Variants of an antibody Fv against ferredoxin

Target, ferredoxin: MKDPKGRKVVGFDKHVFVCENKRDSGHPRECCYRKSKDDIKTLFKKELEYYAKENIRINSAGCLDFCEQGPTIVIYPEGVWYSVMNPEKDIPEIVKEHLIDGNVVKRCLIEL

Starting Fv, with VH and VL each numbered sequentially: VH: QVQLQESGPGLVKPSQTLSLTCSFSGFSLSSGIGMHGWIRQPSGKGLEWLAYIIMGEFLEYNPSLKSRLTISKDTSKNQVSLKITSVTAADTAVYFCARQLGFGLEYWGQGTLVTVSS VL: DIQMTQSTSSLSASVGDRVTITCRASQRINKALAWYQQKPGKAVKLLIYYADKLQSGVPSRFSGSGSGTDYTLTISSLQQEDFATYFCQQNNGFPYTFGQGTKLEIK

Here is the predicted structure of the unmutated complex.
């Protein structure tokens, strides 16, 4: 219900920040940086190509201070924090449910 | 524990620039995490969101006021500041500093009254 | 901008009453709605976020409900300390916008 039609608005409808903090080997805290073939930003952008939604921005961010929860993202304007433990499953659901339809994906949610 | 303390001039004359500072304690702005900024409330009226610095880098302003607002940070002092240019009596309000990490606006300052009067 | 309307500016109630406060958005906000409590001389307090989730440290007599454009805050058994002004706020889009407030007064 947002945007089968591509409404133009100043600023972004949703803004996703992806943790890319990388730590040296042996660091006591788990790093959010992924070692897999595709990074989380790339997976978000690929999935968004299935939708005609504009005004969604994906940015890298430094440490989001939740690396122990696995790879972490935050989405504004709502301030939703997600742990993306299985990106190939989680990102399509986050895109469809949250970025397109506006619904929080409760199973991925980090409660603050 | 997180604390937010506003500092402002109390009284400002019309056409001048209103400057506000919020000092944070209990965390460091250098981390850049979350959203920090300002909300105001004219006497006996509702709340009006003014501006946030998002993730330490991205600025969002209330578009009804955007030409007159400047938000900035000073991480060495752990402070966020707001300037409003060309003030009028309509800018008389209690100004709240705000910090938001998640869904809701979890942290508010106590507010500081600014009166615009000749 | 998304306008938030609290149609009731003032309510009178007694300790022990069940109170509901309503809030309407000018468009669908996908449950991105929060409720705040404001008392004179005190910092504003977050009560409810995402329409129906209780903020940590808030008494369970507070609850929220709603979807689409229509949202409600309920206080199930009013206490002396609950006399205050209550605001709704949408965070589905910038600029964030607030309802005008509902003042809850002693009958």
């Amino acid at each position: 219900m947002k945007d089968p039609k591509g409404r133009k608005v100043v600023g972004f409808d949703k803004h996703v920040f992806v943790c890319e903090n990388k730590r040296d080997s042996g660091h006591p805290r788990e790093c959010c940086y992924r070692k897999s073939k595709d990074d989380i930003k790339t997976l978000f952008k690929k999935e968004l190509e299935y939708y005609a939604k504009e005004n969604i921005r994906i940015n890298s961010a430094g440490c989001l201070d939740f690396c122990e929860q696995g790879p972490t993202i935050v989405i504004y304007p709502e301030g939703v924090w997600y742990s993306v433990m299985n990106p190939e499953k989680d990102i399509p659901e986050i895109v469809k449910e949250h970025l397109i339809d506006g619904n929080v994906v409760k199973r991925c949610l980090i409660e603050l | 524990q997180v604390q937010l303390q506003e500092s402002g001039p109390g009284l400002v004359k019309p056409s001048q620039t209103l400057s506000l500072t919020c000092s944070f304690s209990g965390f460091s702005l250098s981390s850049g995490i979350g959203m920090h900024g300002w909300i105001r409330q004219p006497s006996g009226k509702g709340l009006e969101w003014l501006a946030y610095i998002i993730m330490g880098e991205f600025l969002e302003y209330n578009p009804s006021l955007k030409s007159r607002l400047t938000i900035s940070k000073d991480t060495s002092k752990n402070q966020v500041s707001l300037k409003i240019t060309s003030v009028t009596a309509a800018d008389t309000a209690v100004y709240f500093c705000a910090r938001q990490l998640g869904f809701g606006l979890e942290y508010w300052g106590q507010g500081t009254l600014v009166t615009v009067s000749s | 901008d998304i306008q938030m309307t609290q149609s009731t500016s003032s309510l009178s109630a007694s300790v022990g009453d069940r109170v509901t406060i309503t809030c309407r958005a000018s468009q669908r906000i996908n449950k991105a709605l929060a409720w705040y409590q404001q008392k004179p001389g005190k910092a504003v307090k977050l009560l409810i976020y995402y329409a129906d989730k209780l903020q940590s440290g808030v008494p369970s007599r507070f609850s929220g409900s709603g979807s689409g454009t229509d949202y409600t805050l309920t206080i199930s058994s009013l206490q002396q300390e609950d006399f205050a002004t209550y605001f709704c706020q949408q965070n589905n889009g910038f600029p964030y916008t607030f309802g005008q407030g509902t003042k809850l007064e002693i009958k």

Every statement about binding below rests on computed assessments of predicted structures, and nothing was measured.

1. The first round changed VL Phe94 to Asp in CDR-L3, where the ring rested on target Pro77. The modelled interface deteriorated sharply, and the Fv could not be placed reliably. A charged carboxylate was probably a poor substitute for a flat, nonpolar face against proline. The starting design remained the incumbent.

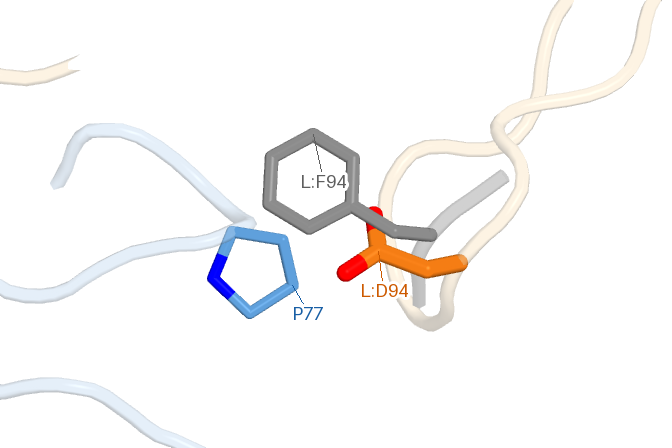
VL Phe94 to Asp near target Pro77, with the old side chain gray, the new one orange and target residues blue. The close-ups each come from a single predicted structure, whose polar contacts are dashed; the description keeps to bonds found in a majority of the models.

2. VL Tyr50 to Val removed a CDR-L2 side chain that lay against target Val104 and hydrogen-bonded to its backbone. Computed binding held about level, and the incumbent stayed. Val50 only grazed target Lys106, but contacts appeared elsewhere, including VH Phe58 with target Val9 and VH Gln100 with the backbone of target Glu78. These may have offset the loss.

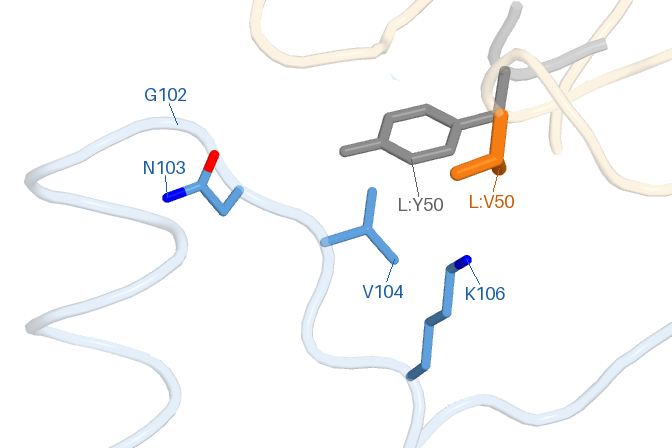
VL Tyr50 to Val, with target Gly102, Asn103, Val104 and Lys106.

3. VL Tyr49 to Asn altered a framework residue that hydrogen-bonded to target Glu111. The change was predicted to be very damaging, and no dependable binding orientation emerged. Asparagine can also donate hydrogen bonds, but it was probably too short to stand in for tyrosine.

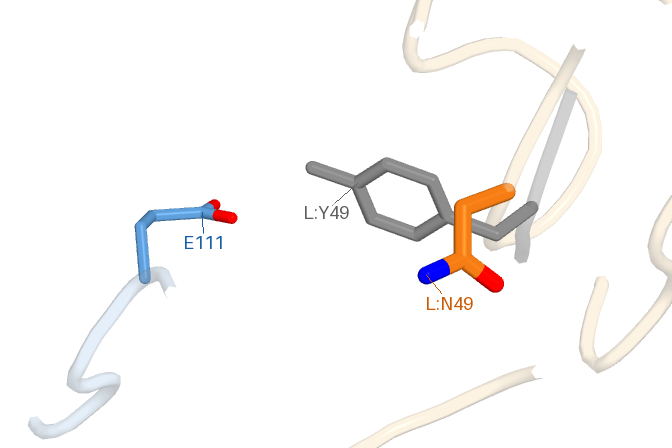
VL Tyr49 to Asn beside target Glu111.

4. VL Tyr49 to Arg put a positive charge in place of the same partner of target Glu111. Computed binding went down, though less than with Asn. The model was too uncertain to establish a salt bridge. Together, these rounds suggested that tyrosine's shape mattered as well as its hydrogen bond.

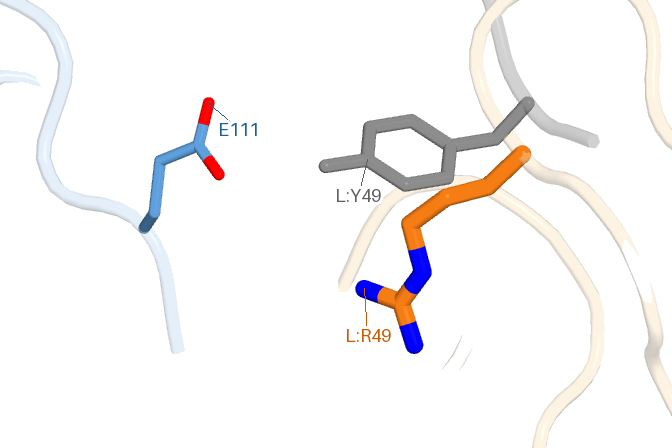
VL Tyr49 to Arg beside target Glu111.

5. VL Phe94 to Ile exchanged the ring on target Pro77 for a branched aliphatic group. This was predicted to be harmful, although milder than Asp, and the placement was uncertain. Staying hydrophobic seemed to make up only partly for losing the aromatic face.

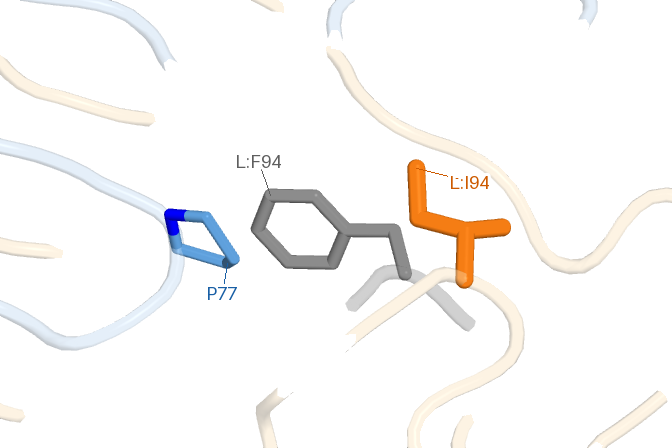
VL Phe94 to Ile near target Pro77.

6. VH Ile33 to Phe enlarged a CDR-H1 residue nestled against target Leu64, Asp65 and Trp81. The modelled interface deteriorated. The new contacts could not be read reliably, but the ring may have been too bulky for that space.

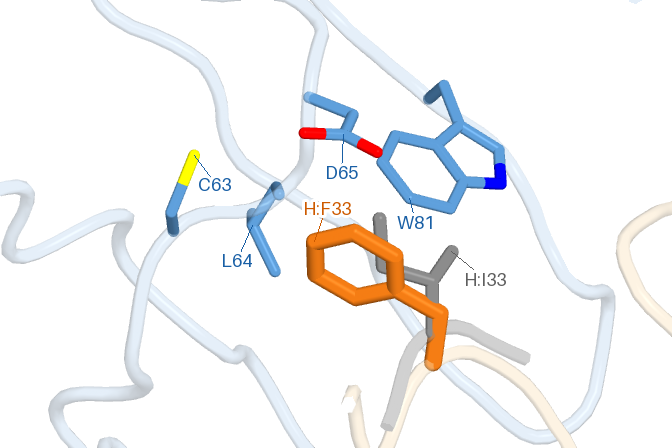
VH Ile33 to Phe, with target Cys63, Leu64, Asp65 and Trp81.

7. VL Arg28 to Phe changed a CDR-L1 position with no consistent target contact. It was predicted to be harmless, but offered no gain and was not kept. Phenylalanine found no stable partner either, which probably explained the indifference.

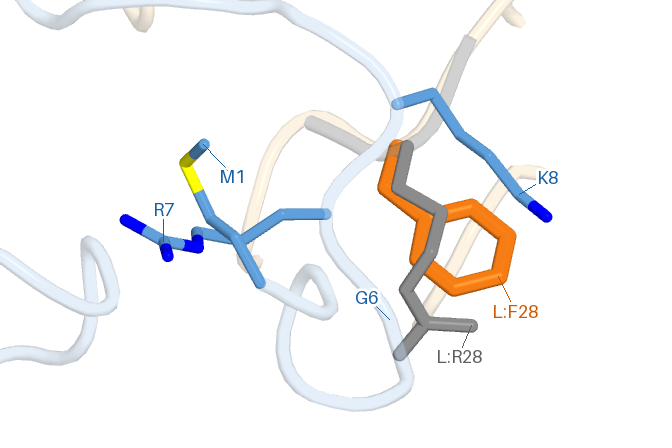
VL Arg28 to Phe, with target Met1, Gly6, Arg7 and Lys8.

8. VH Ile33 to Tyr returned to the residue touching target Leu64, Asp65 and Trp81. Computed binding went down, with no well-defined complex. The hydroxyl did not make a ring acceptable, again suggesting a limit on size or shape.

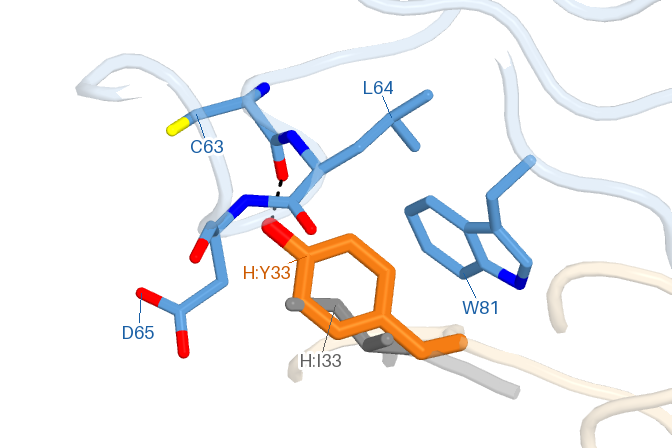
VH Ile33 to Tyr, with target Cys63, Leu64, Asp65 and Trp81.

9. VL Asn91 to Leu replaced a CDR-L3 amide that hydrogen-bonded to the backbone of target Glu78. Computed binding went down steeply, and the Fv's position became uncertain. Leucine is similar in size, but its side chain cannot hydrogen-bond, so it may have left a polar backbone group unsatisfied.

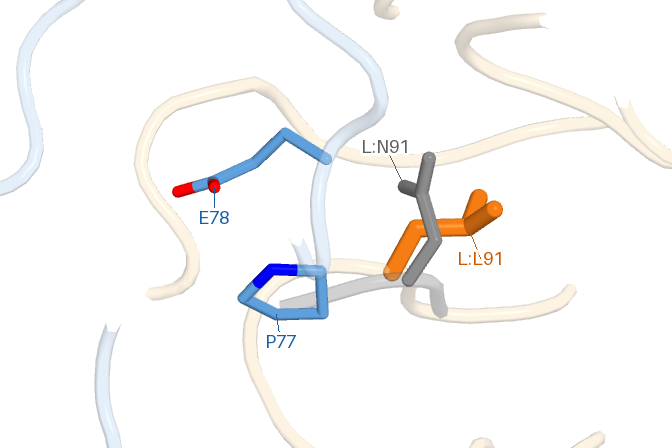
VL Asn91 to Leu near target Pro77 and Glu78.

10. VH Phe103 to Val shortened a CDR-H3 residue that contacted target Val80 and Val104 and shared a main-chain hydrogen bond with target Gly79. The change was predicted to be damaging. No trustworthy arrangement emerged, but valine plausibly lacked the reach to cover this hydrophobic patch.

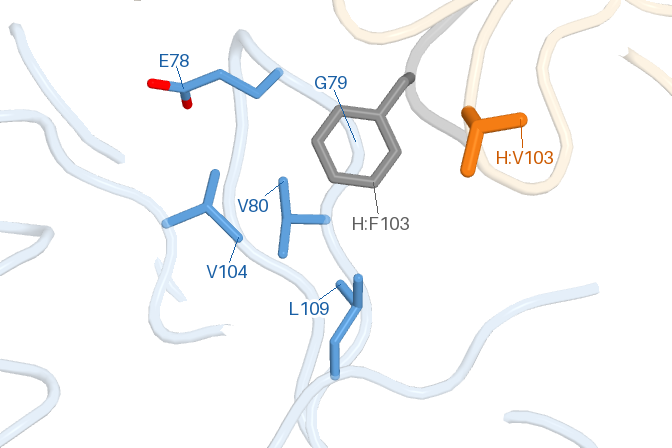
VH Phe103 to Val, with target Gly79, Val80, Val104 and Leu109.

11. VH Phe103 to Met put a flexible chain in place of that same ring on target Val80 and Val104. The modelled interface improved greatly, and this variant became the incumbent. The Fv shifted, with Met103 keeping only the Val80 contact and VL Tyr96 settling against target Pro77. Methionine may have supplied enough nonpolar reach while letting the Fv seat better.

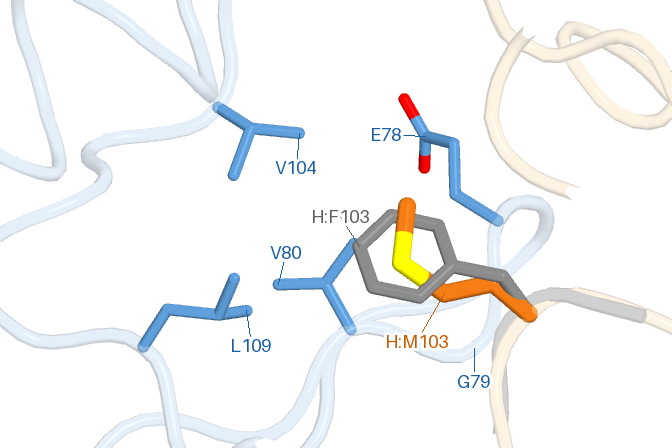
VH Phe103 to Met, with target Gly79, Val80, Val104 and Leu109.

12. VL Tyr96 to Leu changed a CDR-L3 residue that now both leaned on target Pro77 and hydrogen-bonded to its backbone. It was predicted to be tolerated, without displacing the incumbent. Leucine kept the packing but lost the bond. As the Fv moved, its gains included VH Met35 against target Pro77, and its losses included the salt bridge from VL Lys53 to target Glu111. These trades apparently balanced out.

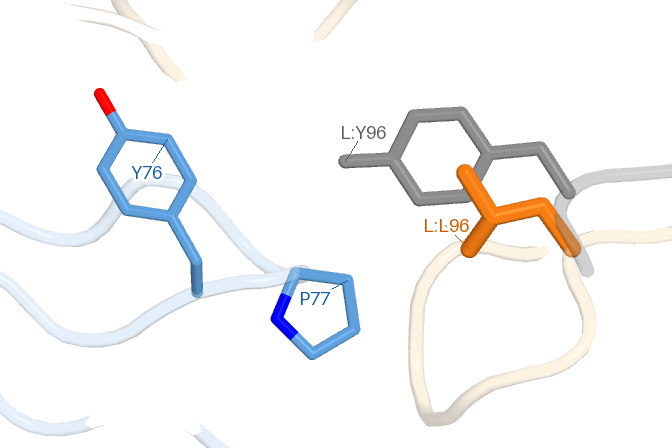
VL Tyr96 to Leu near target Tyr76 and Pro77.

13. VL Gly93 to Arg added a side chain where CDR-L3 only brushed target Pro77. Computed binding went up, and Arg93 joined VH Met103 in the incumbent. The arginine formed a salt bridge with target Asp13, while the Fv shifted and VH Ile33 lost touch with target Leu64. The new charge pair likely outweighed that loss.

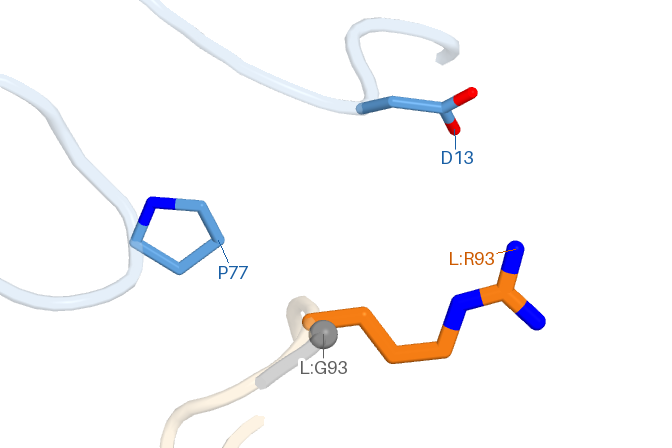
VL Gly93 to Arg, with target Asp13 and Pro77.

14. VH Tyr61 to Glu altered a CDR-H2 residue in marginal contact with target Asp3 and Val9. This was predicted to be harmful. Glutamate made no lasting contact, although VH Gln100 gained a hydrogen bond to the backbone of target Glu78. Repulsion from Asp3 was possible, but the contacts gave no firm explanation.

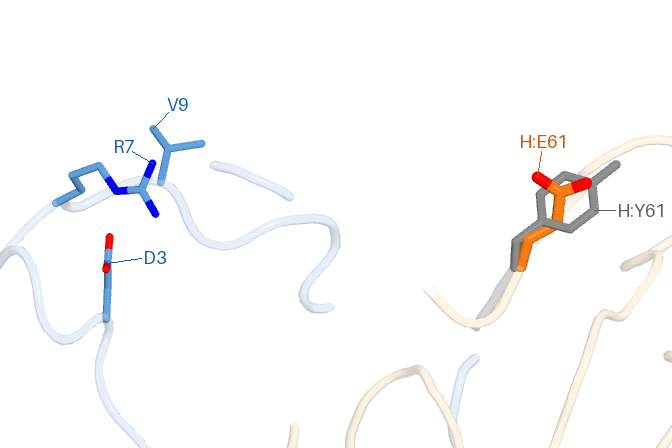
VH Tyr61 to Glu, with target Asp3, Arg7 and Val9.

15. VH Met55 to Gly removed a CDR-H2 side chain lying on target Phe17, Val74 and Tyr76. The modelled interface deteriorated severely. Glycine touched nothing consistently, and VL Asn30, Asn91 and Phe94 also lost contacts. New hydrogen bonds from VH Gln100 did not compensate, suggesting that filling this hydrophobic patch helped position both chains.

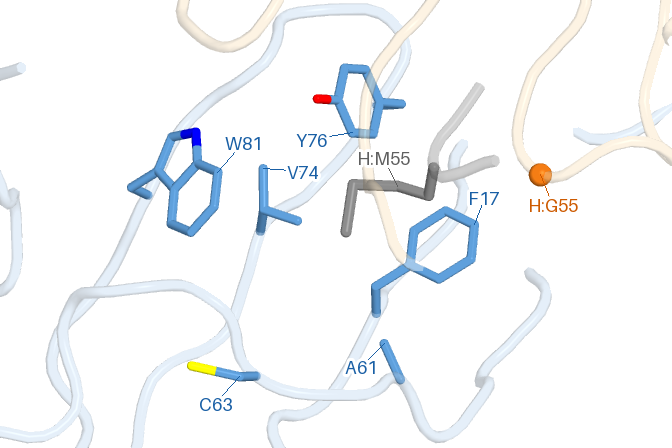
VH Met55 to Gly, with target residues including Phe17, Val74 and Tyr76.

16. VH Met103 to Lys introduced a charge at the residue resting on target Val80. Computed binding went down sharply, leaving no reliable placement. Lysine is also long and flexible, so the likely cost was bringing its charged tip onto a nonpolar surface.

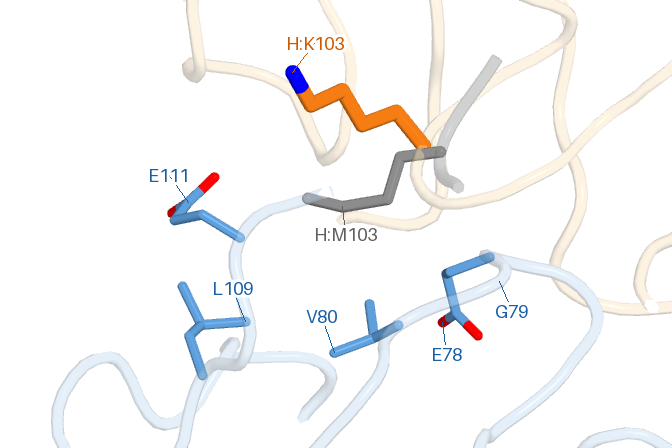
VH Met103 to Lys, with target Glu78, Val80, Leu109 and Glu111.

17. VH Ser31 to Tyr enlarged a CDR-H1 residue that just skimmed target Gly62. It was predicted to be highly damaging. Tyrosine found no regular partner, while VH Gln100 gained hydrogen bonds to the backbone of target Pro77 and Glu78. These contacts did not explain the drop.

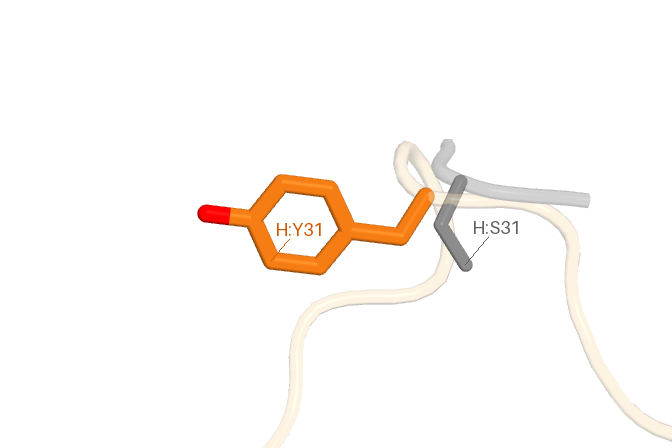
VH Ser31 to Tyr, with no target residue near enough to draw.

18. VH Ser31 to Gln placed a longer polar chain at the same spot by target Gly62. Computed binding was essentially unchanged, and the incumbent stood. Glutamine touched Gly62 just as lightly, so it probably added and disturbed little.

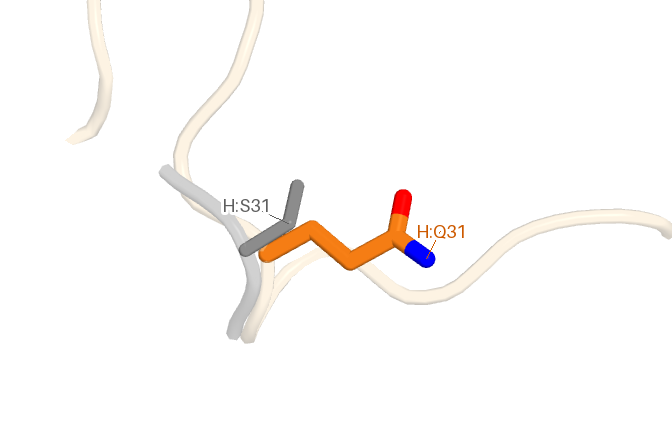
VH Ser31 to Gln, with no target residue near enough to draw.

The best design overall came from round 13 and carried VH Phe103 to Met and VL Gly93 to Arg. Its computed binding was far above that of the starting Fv, although confidence in its modelled interface was only moderate.

Final Fv: VH: QVQLQESGPGLVKPSQTLSLTCSFSGFSLSSGIGMHGWIRQPSGKGLEWLAYIIMGEFLEYNPSLKSRLTISKDTSKNQVSLKITSVTAADTAVYFCARQLGMGLEYWGQGTLVTVSS VL: DIQMTQSTSSLSASVGDRVTITCRASQRINKALAWYQQKPGKAVKLLIYYADKLQSGVPSRFSGSGSGTDYTLTISSLQQEDFATYFCQQNNRFPYTFGQGTKLEIK

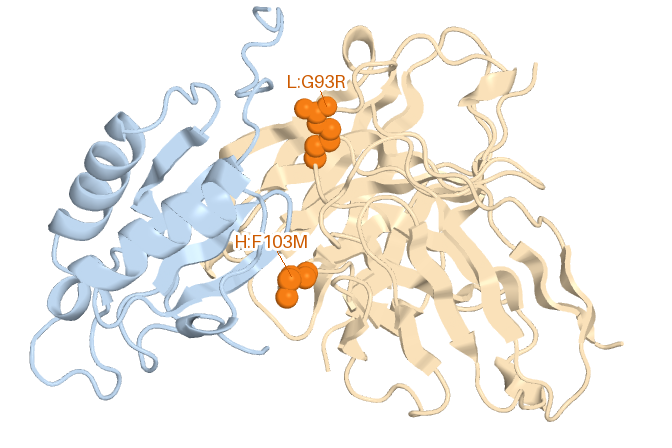
The final complex, with the target pale blue, the binder pale orange, and VH Met103 and VL Arg93 as orange spheres.

Against this ferredoxin, the predictions favored well-fitted nonpolar side chains: VH Met55 on target Phe17, Val74 and Tyr76, a flexible VH Met103 on target Val80, a compact VH Ile33 by target Trp81, and an aromatic VL Phe94 on target Tyr76 and Pro77. Among polar contacts, they favored VL Asn91 bonding to the backbone of target Glu78 and VL Arg93 pairing with target Asp13. VL Tyr49 was preferred to Asn or Arg, although its bond to target Glu111 was absent from the final model.

The predictions argued against Lys or Val at VH 103, Phe or Tyr at VH 33, Gly at VH 55, Leu at VL 91, and Asp or Ile at VL 94. VL 28, 50 and 96 each tolerated the substitution tried. Sparse contact did not guarantee freedom, however, since Tyr at VH 31 and Glu at VH 61 both lowered computed binding.